Side-chain requirements of a minibinder for a UPF0301 protein

The target was UPF0301 protein ENJ88_08910 from Saprospirales, or possibly one domain of it: MEQTRIKNGMVLLAEPFMMDPNFTSAAVLLCEHTDMGTTGFILNRPLDIPVNELLPDFPDFKAPVFLGGPVQQDTLHFLHRYGPDVINDAQEVIPGVYWGGDFGQLHDLAEQHLIQPDSVRFFVGYSGWGEDQLAHELDHGSWIVADMEPAYLFKNEPENLWRDIMYSKGNHFTVLANMDTRAMLN

The starting design was a 68-residue minibinder: RRRRVPFEFDAPRPDTGEPARYRAVLEITEERNGVRLDLISSEPADGSTGPPFRNFSEKLAGLLLRRR

Computed backbone of the complex, before any changes:
Amino acid sequence: MEQTRIKNGMVLLAEPFMMDPNFTSAAVLLCEHTDMGTTGFILNRPLDIPVNELLPDFPDFKAPVFLGGPVQQDTLHFLHRYGPDVINDAQEVIPGVYWGGDFGQLHDLAEQHLIQPDSVRFFVGYSGWGEDQLAHELDHGSWIVADMEPAYLFKNEPENLWRDIMYSKGNHFTVLANMDTRAMLN
Amino acid sequence: RRRRVPFEFDAPRPDTGEPARYRAVLEITEERNGVRLDLISSEPADGSTGPPFRNFSEKLAGLLLRRR
């Protein structure tokens, strides 16, 4: 695919023989694209640590934590179902999926049980591309593109997400997904 | 907004890899689209000497190695 327009709400699927170990079998949601670059989160790298290990004063809130990418792993981000009327300044990625917003409100709503853990996902670090870098990688076939669906974030089995999206694309993507017999590294 | 939170955690020592309990202070800074996590200080809780974790990323890496 030439001339793919990079936009929020694209999901990048690492091609089966991706050499960068950060992105083997990764499904990456793009949340912001500007002339300066692109920011996204790997959807299928769970960390199996509670959010309270990262935020000691956060309530017992059993929302999953993921490795969002290799950049700035001393930052924590959140994607969620709540609009800006509930969490101020939340940025819409697609209808029904929001990025960030007022963290104090997130904290307070979680303490009051006014938001649900199954509607929030936390990400340590992010995936980043500089100016023109992602366009170049798309031109070289490094990524297969899909449209985001909220279920990829909120109802996924992380170990199956990449394959499930590839299967949903059908045709030769199903064949490519089945060729990935060696991809289960670490 | 910015706040400092004292806490304790278990992790391998940065110098030896042996399990240890740490007392630490985390500084949490709200930013445009998330929070930044700065490990201001860390020390072994048992009073022993040893290097602190250099930053949050080093603490996180230690925790992930124990959980794998």

The site combined an exposed strand edge around target Asp74 to His77, hydrophobic residues including Leu54, Leu55, Leu76 and Phe103, and acidic residues such as Glu53 and Asp57. The binder paired its third strand with that edge, rested its first two strands against target Pro56, and laid its helix along target Leu47 to Leu54. All structures and binding outcomes described here were computed, not measured. Each round mutated the best design so far, called the parent.

The first round introduced N33M+G34A+F56H. Binder Asn33 had hydrogen-bonded to the backbone of target His77 and packed against Trp99, Gly34 had grazed target Leu76 and His77, and Phe56 had lain against target Leu54 and Asp74. The model expected binding to fall sharply. No reliable pose emerged, so the cause could not be traced to any one mutation.

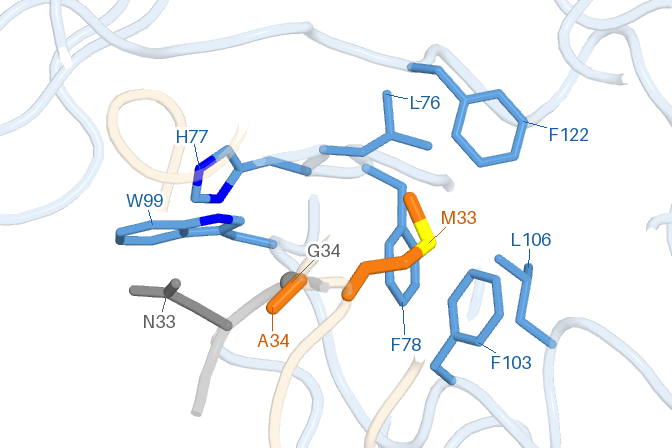
N33M and G34A overlaid on the parent's pose near target Leu76, His77 and Trp99, with old side chains gray, new ones orange and target residues blue. Dashes in these pictures mark polar contacts in a single prediction; the text follows the consensus of the predictions, so the two can differ.

Round 2 tested V35L in the third strand, where valine had paired its backbone with target Leu76 and contacted Leu76 and Phe103. The mutation was classified as affinity-enhancing in the prediction. Leucine kept these contacts and also reached target Leu55, suggesting that its extra length filled the hydrophobic patch better. This variant became the parent.

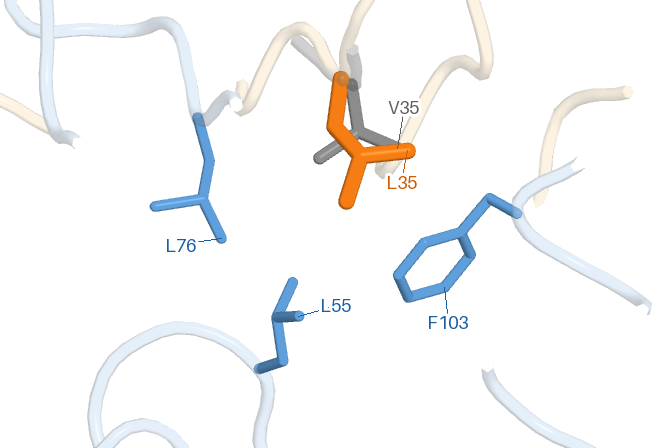
V35L beside target Leu55, Leu76 and Phe103.

Round 3 combined R3Q+F56L+L63A. Binder Arg3 had formed a salt bridge with target Asp57, while in the helix Phe56 had touched target Leu54 and Asp74, and Leu63 target Ile49. The variant was predicted to be a weaker binder than the parent. The salt bridge vanished, Leu56 retained only target Leu54, and Ala63 left target Ile49. Binder Leu60 also lost target Val124, so thinner packing along the helix was a plausible cause.

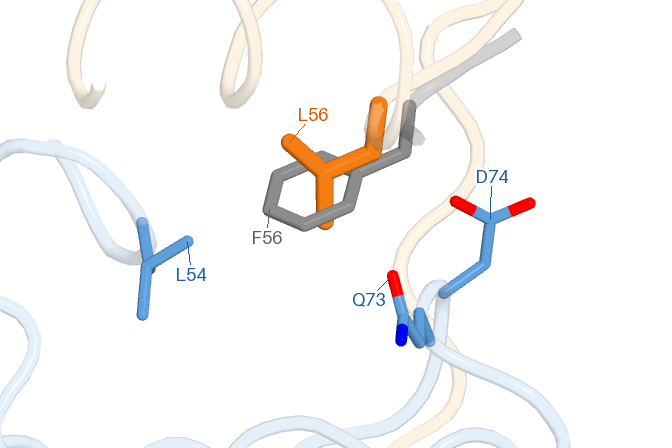
F56L near target Leu54, Gln73 and Asp74.

In round 4, L60H replaced the helix leucine that had rested on target Val124. Carrying it, the binder formed a far weaker predicted interaction, with no dependable pose. A polar imidazole ring was probably ill suited to this hydrophobic contact.

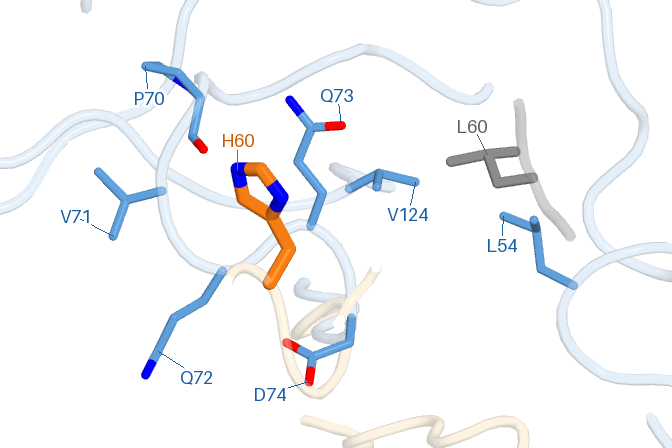
L60H overlaid on the parent's pose near target Leu54 and Val124.

Round 5 paired G34Q+L63Y, enlarging the glycine near target Leu76 and His77 and the leucine on target Ile49. The modelled variant bound about as tightly as the parent, which was retained. Gln34 met target Thr75 and His77, and Tyr63 covered target Ile49 and Glu53. Nearby salt bridges were rearranged, and the added contact brought no apparent benefit.

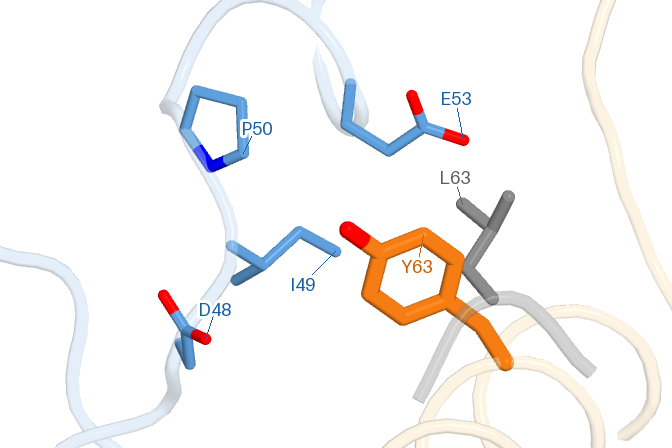
L63Y beside target Ile49 and Glu53.

Round 6 made S57P+K59R in the helix. Ser57 had only brushed target Gln73 and Asp74, and Lys59 had hydrogen-bonded to the backbone of target Glu53. The pair gave a predicted gain in affinity and was carried forward. Arg59 preserved the hydrogen bond, while Pro57 packed against both of the serine's neighbours on the target. Proline may also have stiffened the start of the helix, although neither mutation was tested alone.

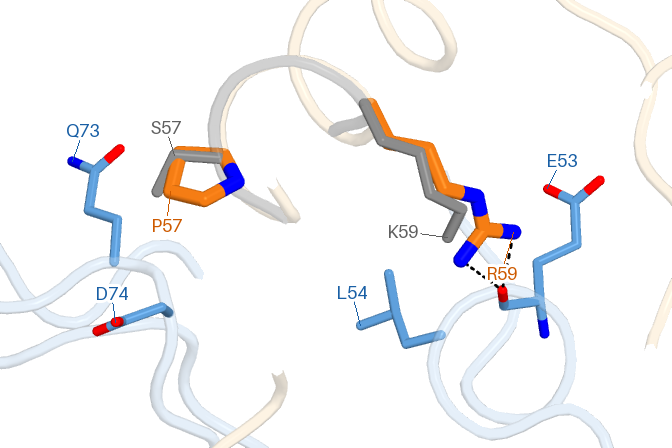
S57P and K59R near target Glu53, Gln73 and Asp74.

Round 7 brought E31R+R59M+R66A. Glu31, in the binder's second strand, had made no lasting target contact, whereas Arg59 and Arg66 had both engaged target Glu53. The model expected binding to rise, and this became the parent. Arg31 lay just within reach of target Gln72 and Thr75, Met59 and Ala66 held no contact, and binder Arg67 gained packing against target Pro50. With two polar interactions lost, the contacts did not readily explain the result.

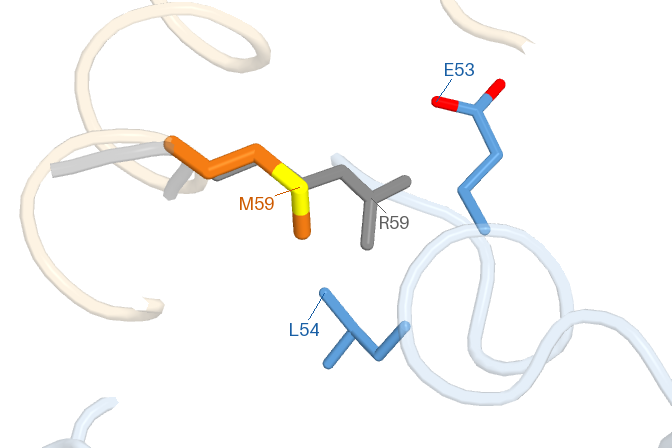
R59M near target Glu53 and Leu54.

Round 8 examined G34N+L60I, at the glycine bordering target His77 and the leucine on target Val124. The pair was computed to be affinity-neutral and was set aside. Asn34 touched target His77, though binder Asn33 lost its hydrogen bond there. Ile60 contacted target Val124 and Leu54, and, unlike histidine, preserved the aliphatic character this position seemed to need.

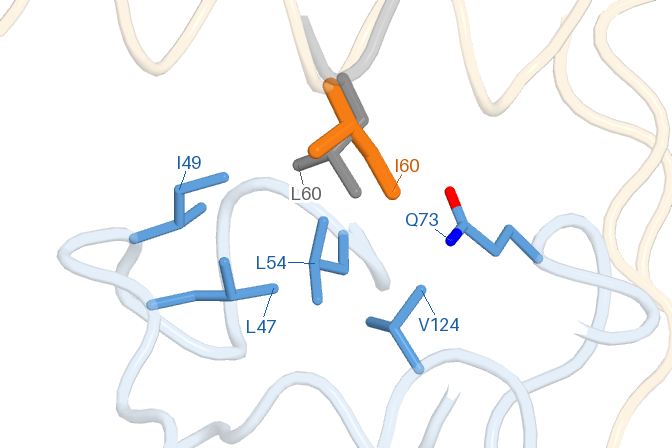
L60I near target Leu54 and Val124.

Round 9 changed the same glycine, still only skimming target Leu76 and His77, through G34P alone. The variant was a weaker binder in the prediction. Proline packed against target Thr75 and His77, but binder Asn33 lost its hydrogen bonds to the backbones of target His77 and Trp99. Since glutamine and asparagine had been tolerated, proline's constrained backbone was a likelier cause than its size.

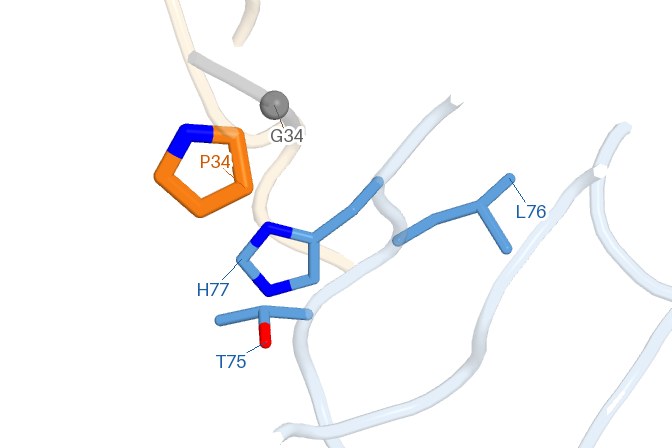
G34P beside target Thr75, Leu76 and His77.

In round 10, L63V shortened the helix residue lying on target Ile49. The modelled interaction roughly matched that of the parent, which stayed in place. Valine scarcely reached target Ile49, implying that close packing here contributed little.

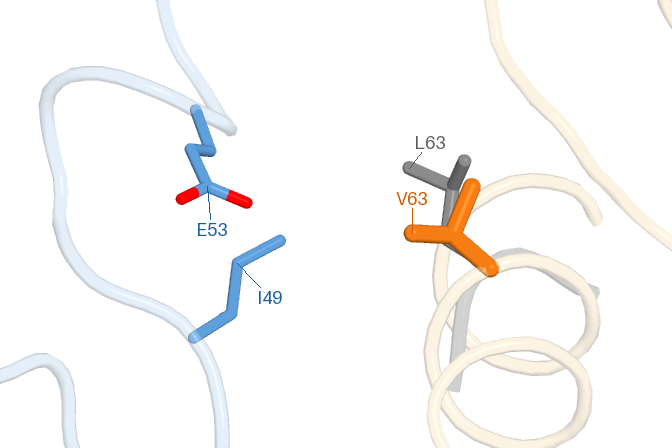
L63V near target Ile49 and Glu53.

Round 11 introduced L37Y in the third strand, where leucine had contacted target Leu55 and paired its backbone with Asp74. The variant was predicted to bind more loosely. Tyrosine kept the pairing, hydrogen-bonded to the backbone of target Leu54, and packed against Leu54, Asp74 and Leu76 in place of Leu55. However, binder Val5, Leu26 and Arg67 lost contacts with target Asp57, Pro56 and Glu53, respectively. The larger ring may have pushed the surrounding interface out of position.

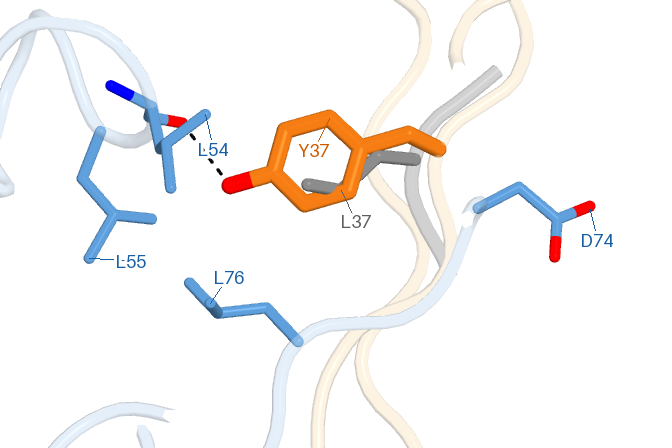
L37Y among target Leu54, Leu55, Asp74 and Leu76.

Round 12 applied R3Y to the first-strand arginine that had paired with target Asp57. No appreciable change in affinity was computed, and the parent was kept. Tyrosine made only glancing contact with target Phe103, so the salt bridge appeared dispensable.

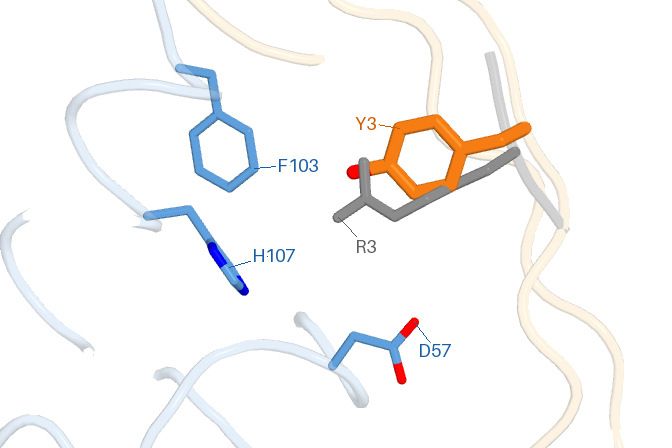
R3Y near target Asp57, Phe103 and His107.

Round 13 joined I28V+L35I. Ile28, in the second strand, had lightly touched target Leu55 and Asp57, while Leu35 had packed against target Leu55, Leu76 and Phe103. The model expected binding to hold, leaving the parent unchanged. Ile35 exchanged target Leu55 for Phe78, and Val28 now contacted target Leu55, perhaps compensating.

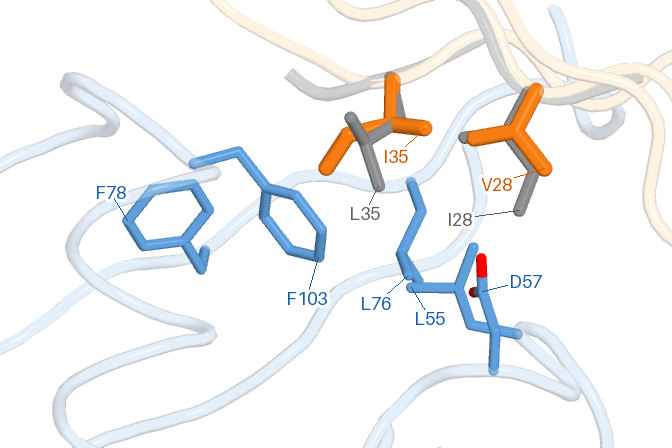
I28V and L35I near target Leu55, Leu76, Phe78 and Phe103.

Round 14 tested N33L in the loop, where asparagine had packed against target Trp99 and hydrogen-bonded to Gln91 and the backbones of His77 and Trp99. The prediction classed it as affinity-neutral, and it was not adopted. Leucine retained both backbone bonds, which must therefore have come from its main chain, and packed against target Gln91 and Trp99. Binder Arg32 gained hydrogen bonds to target Asp89 and Gln91, possibly offsetting the lost amide.

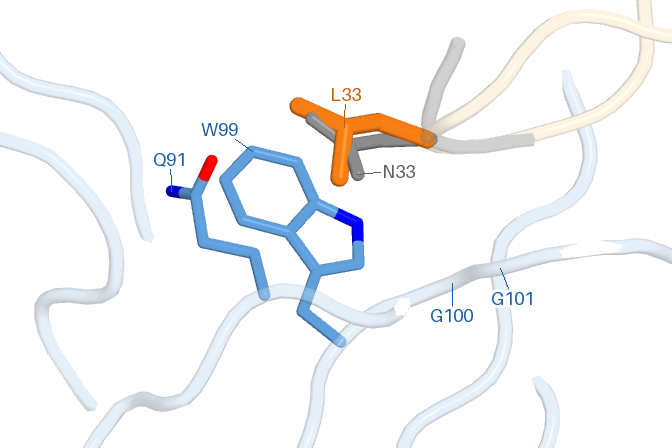
N33L beside target Gln91 and Trp99.

Round 15 combined L35V+M59R+L64F. Leu35 had occupied the patch of target Leu55, Leu76 and Phe103, Met59 had lacked a stable contact, and Leu64 had spanned target Leu47 and Ile49. The variant was predicted to be a much weaker binder. Arg59 engaged target Glu53, but Val35 lost target Leu55 and Phe64 lost target Ile49. Binder Leu37 and Leu60 also lost their hydrophobic partners. Round 2 implicated the return to valine, although the other mutations may have contributed.

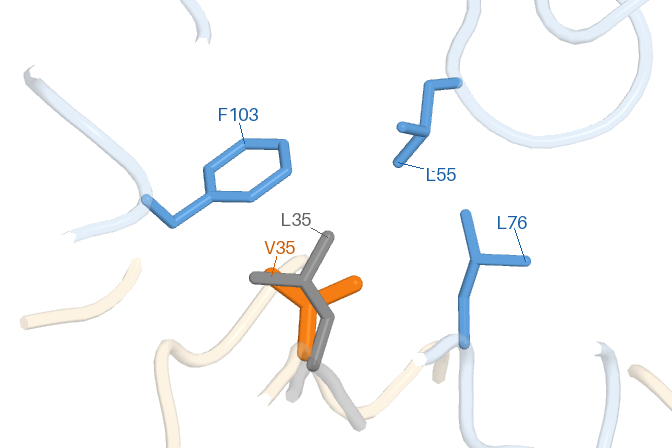
L35V beside target Leu55, Leu76 and Phe103.

In round 16, R3E reversed the charge of the arginine bridging to target Asp57. The computed interaction was about as strong as that of the parent, which remained. Glutamate sat near the like-charged aspartate with no evident penalty, perhaps because water screened the pair.

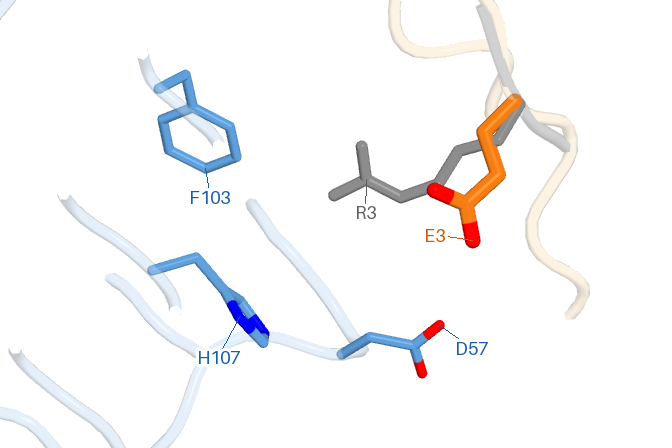
R3E near target Asp57.

Round 17 made R3K+E30P+L35F. Arg3 had bridged to target Asp57, Glu30 had rested on target Phe103 near Asp102, and Leu35 had contacted target Leu55, Leu76 and Phe103. The modelled variant bound more loosely. Lys3 kept the bridge, Pro30 lost contact, and Phe35 added target Phe78 while binder Leu37 shifted from target Leu55 to Leu76. Either proline disturbing the second strand or crowding by phenylalanine could have been responsible.

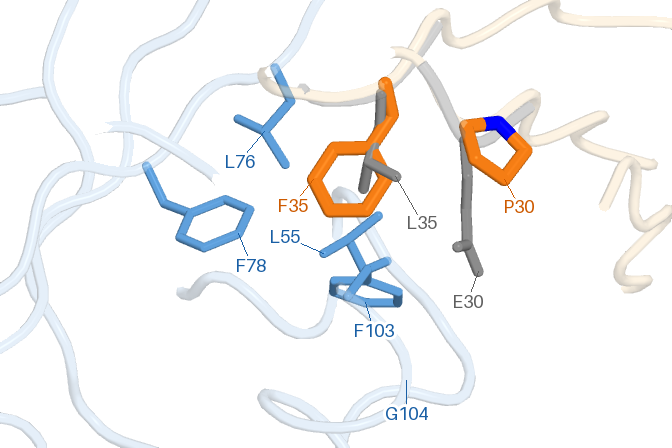
E30P and L35F near target Leu55, Phe78 and Phe103.

The best design was thus the product of round 7, carrying E31R+V35L+S57P+K59M+R66A relative to the start. It had a confidently modelled interface and far stronger predicted binding than the starting design: RRRRVPFEFDAPRPDTGEPARYRAVLEITERRNGLRLDLISSEPADGSTGPPFRNFPEMLAGLLLARR

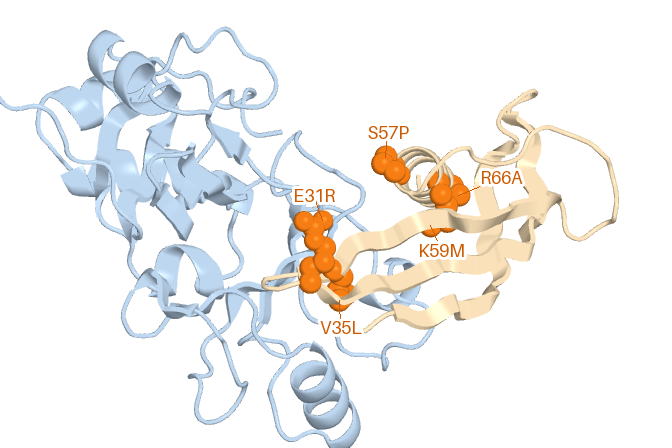
The final complex, with the target pale blue, the binder pale orange and side chains differing from the start as orange spheres.

Overall, the predictions favored a binder strand paired with target Asp74 and Leu76, supported by medium-sized aliphatic side chains. Binder position 35 was best served by leucine reaching target Leu55, Leu76 and Phe103, or by isoleucine alongside Val28. Position 37 preferred leucine to tyrosine, and position 60 suited leucine or isoleucine against target Val124. Phe56 and Leu64 were worth retaining, and Pro57 accompanied a predicted gain, though none was varied alone.

Binder positions 3, 33 and 63 were permissive, and neither the salt bridge to target Asp57 nor the bonds from positions 59 and 66 to target Glu53 appeared necessary. The predictions argued against histidine at position 60, proline at 34, tyrosine at 37 and valine at 35, and favored a well-fitted hydrophobic centre over additional charge pairs.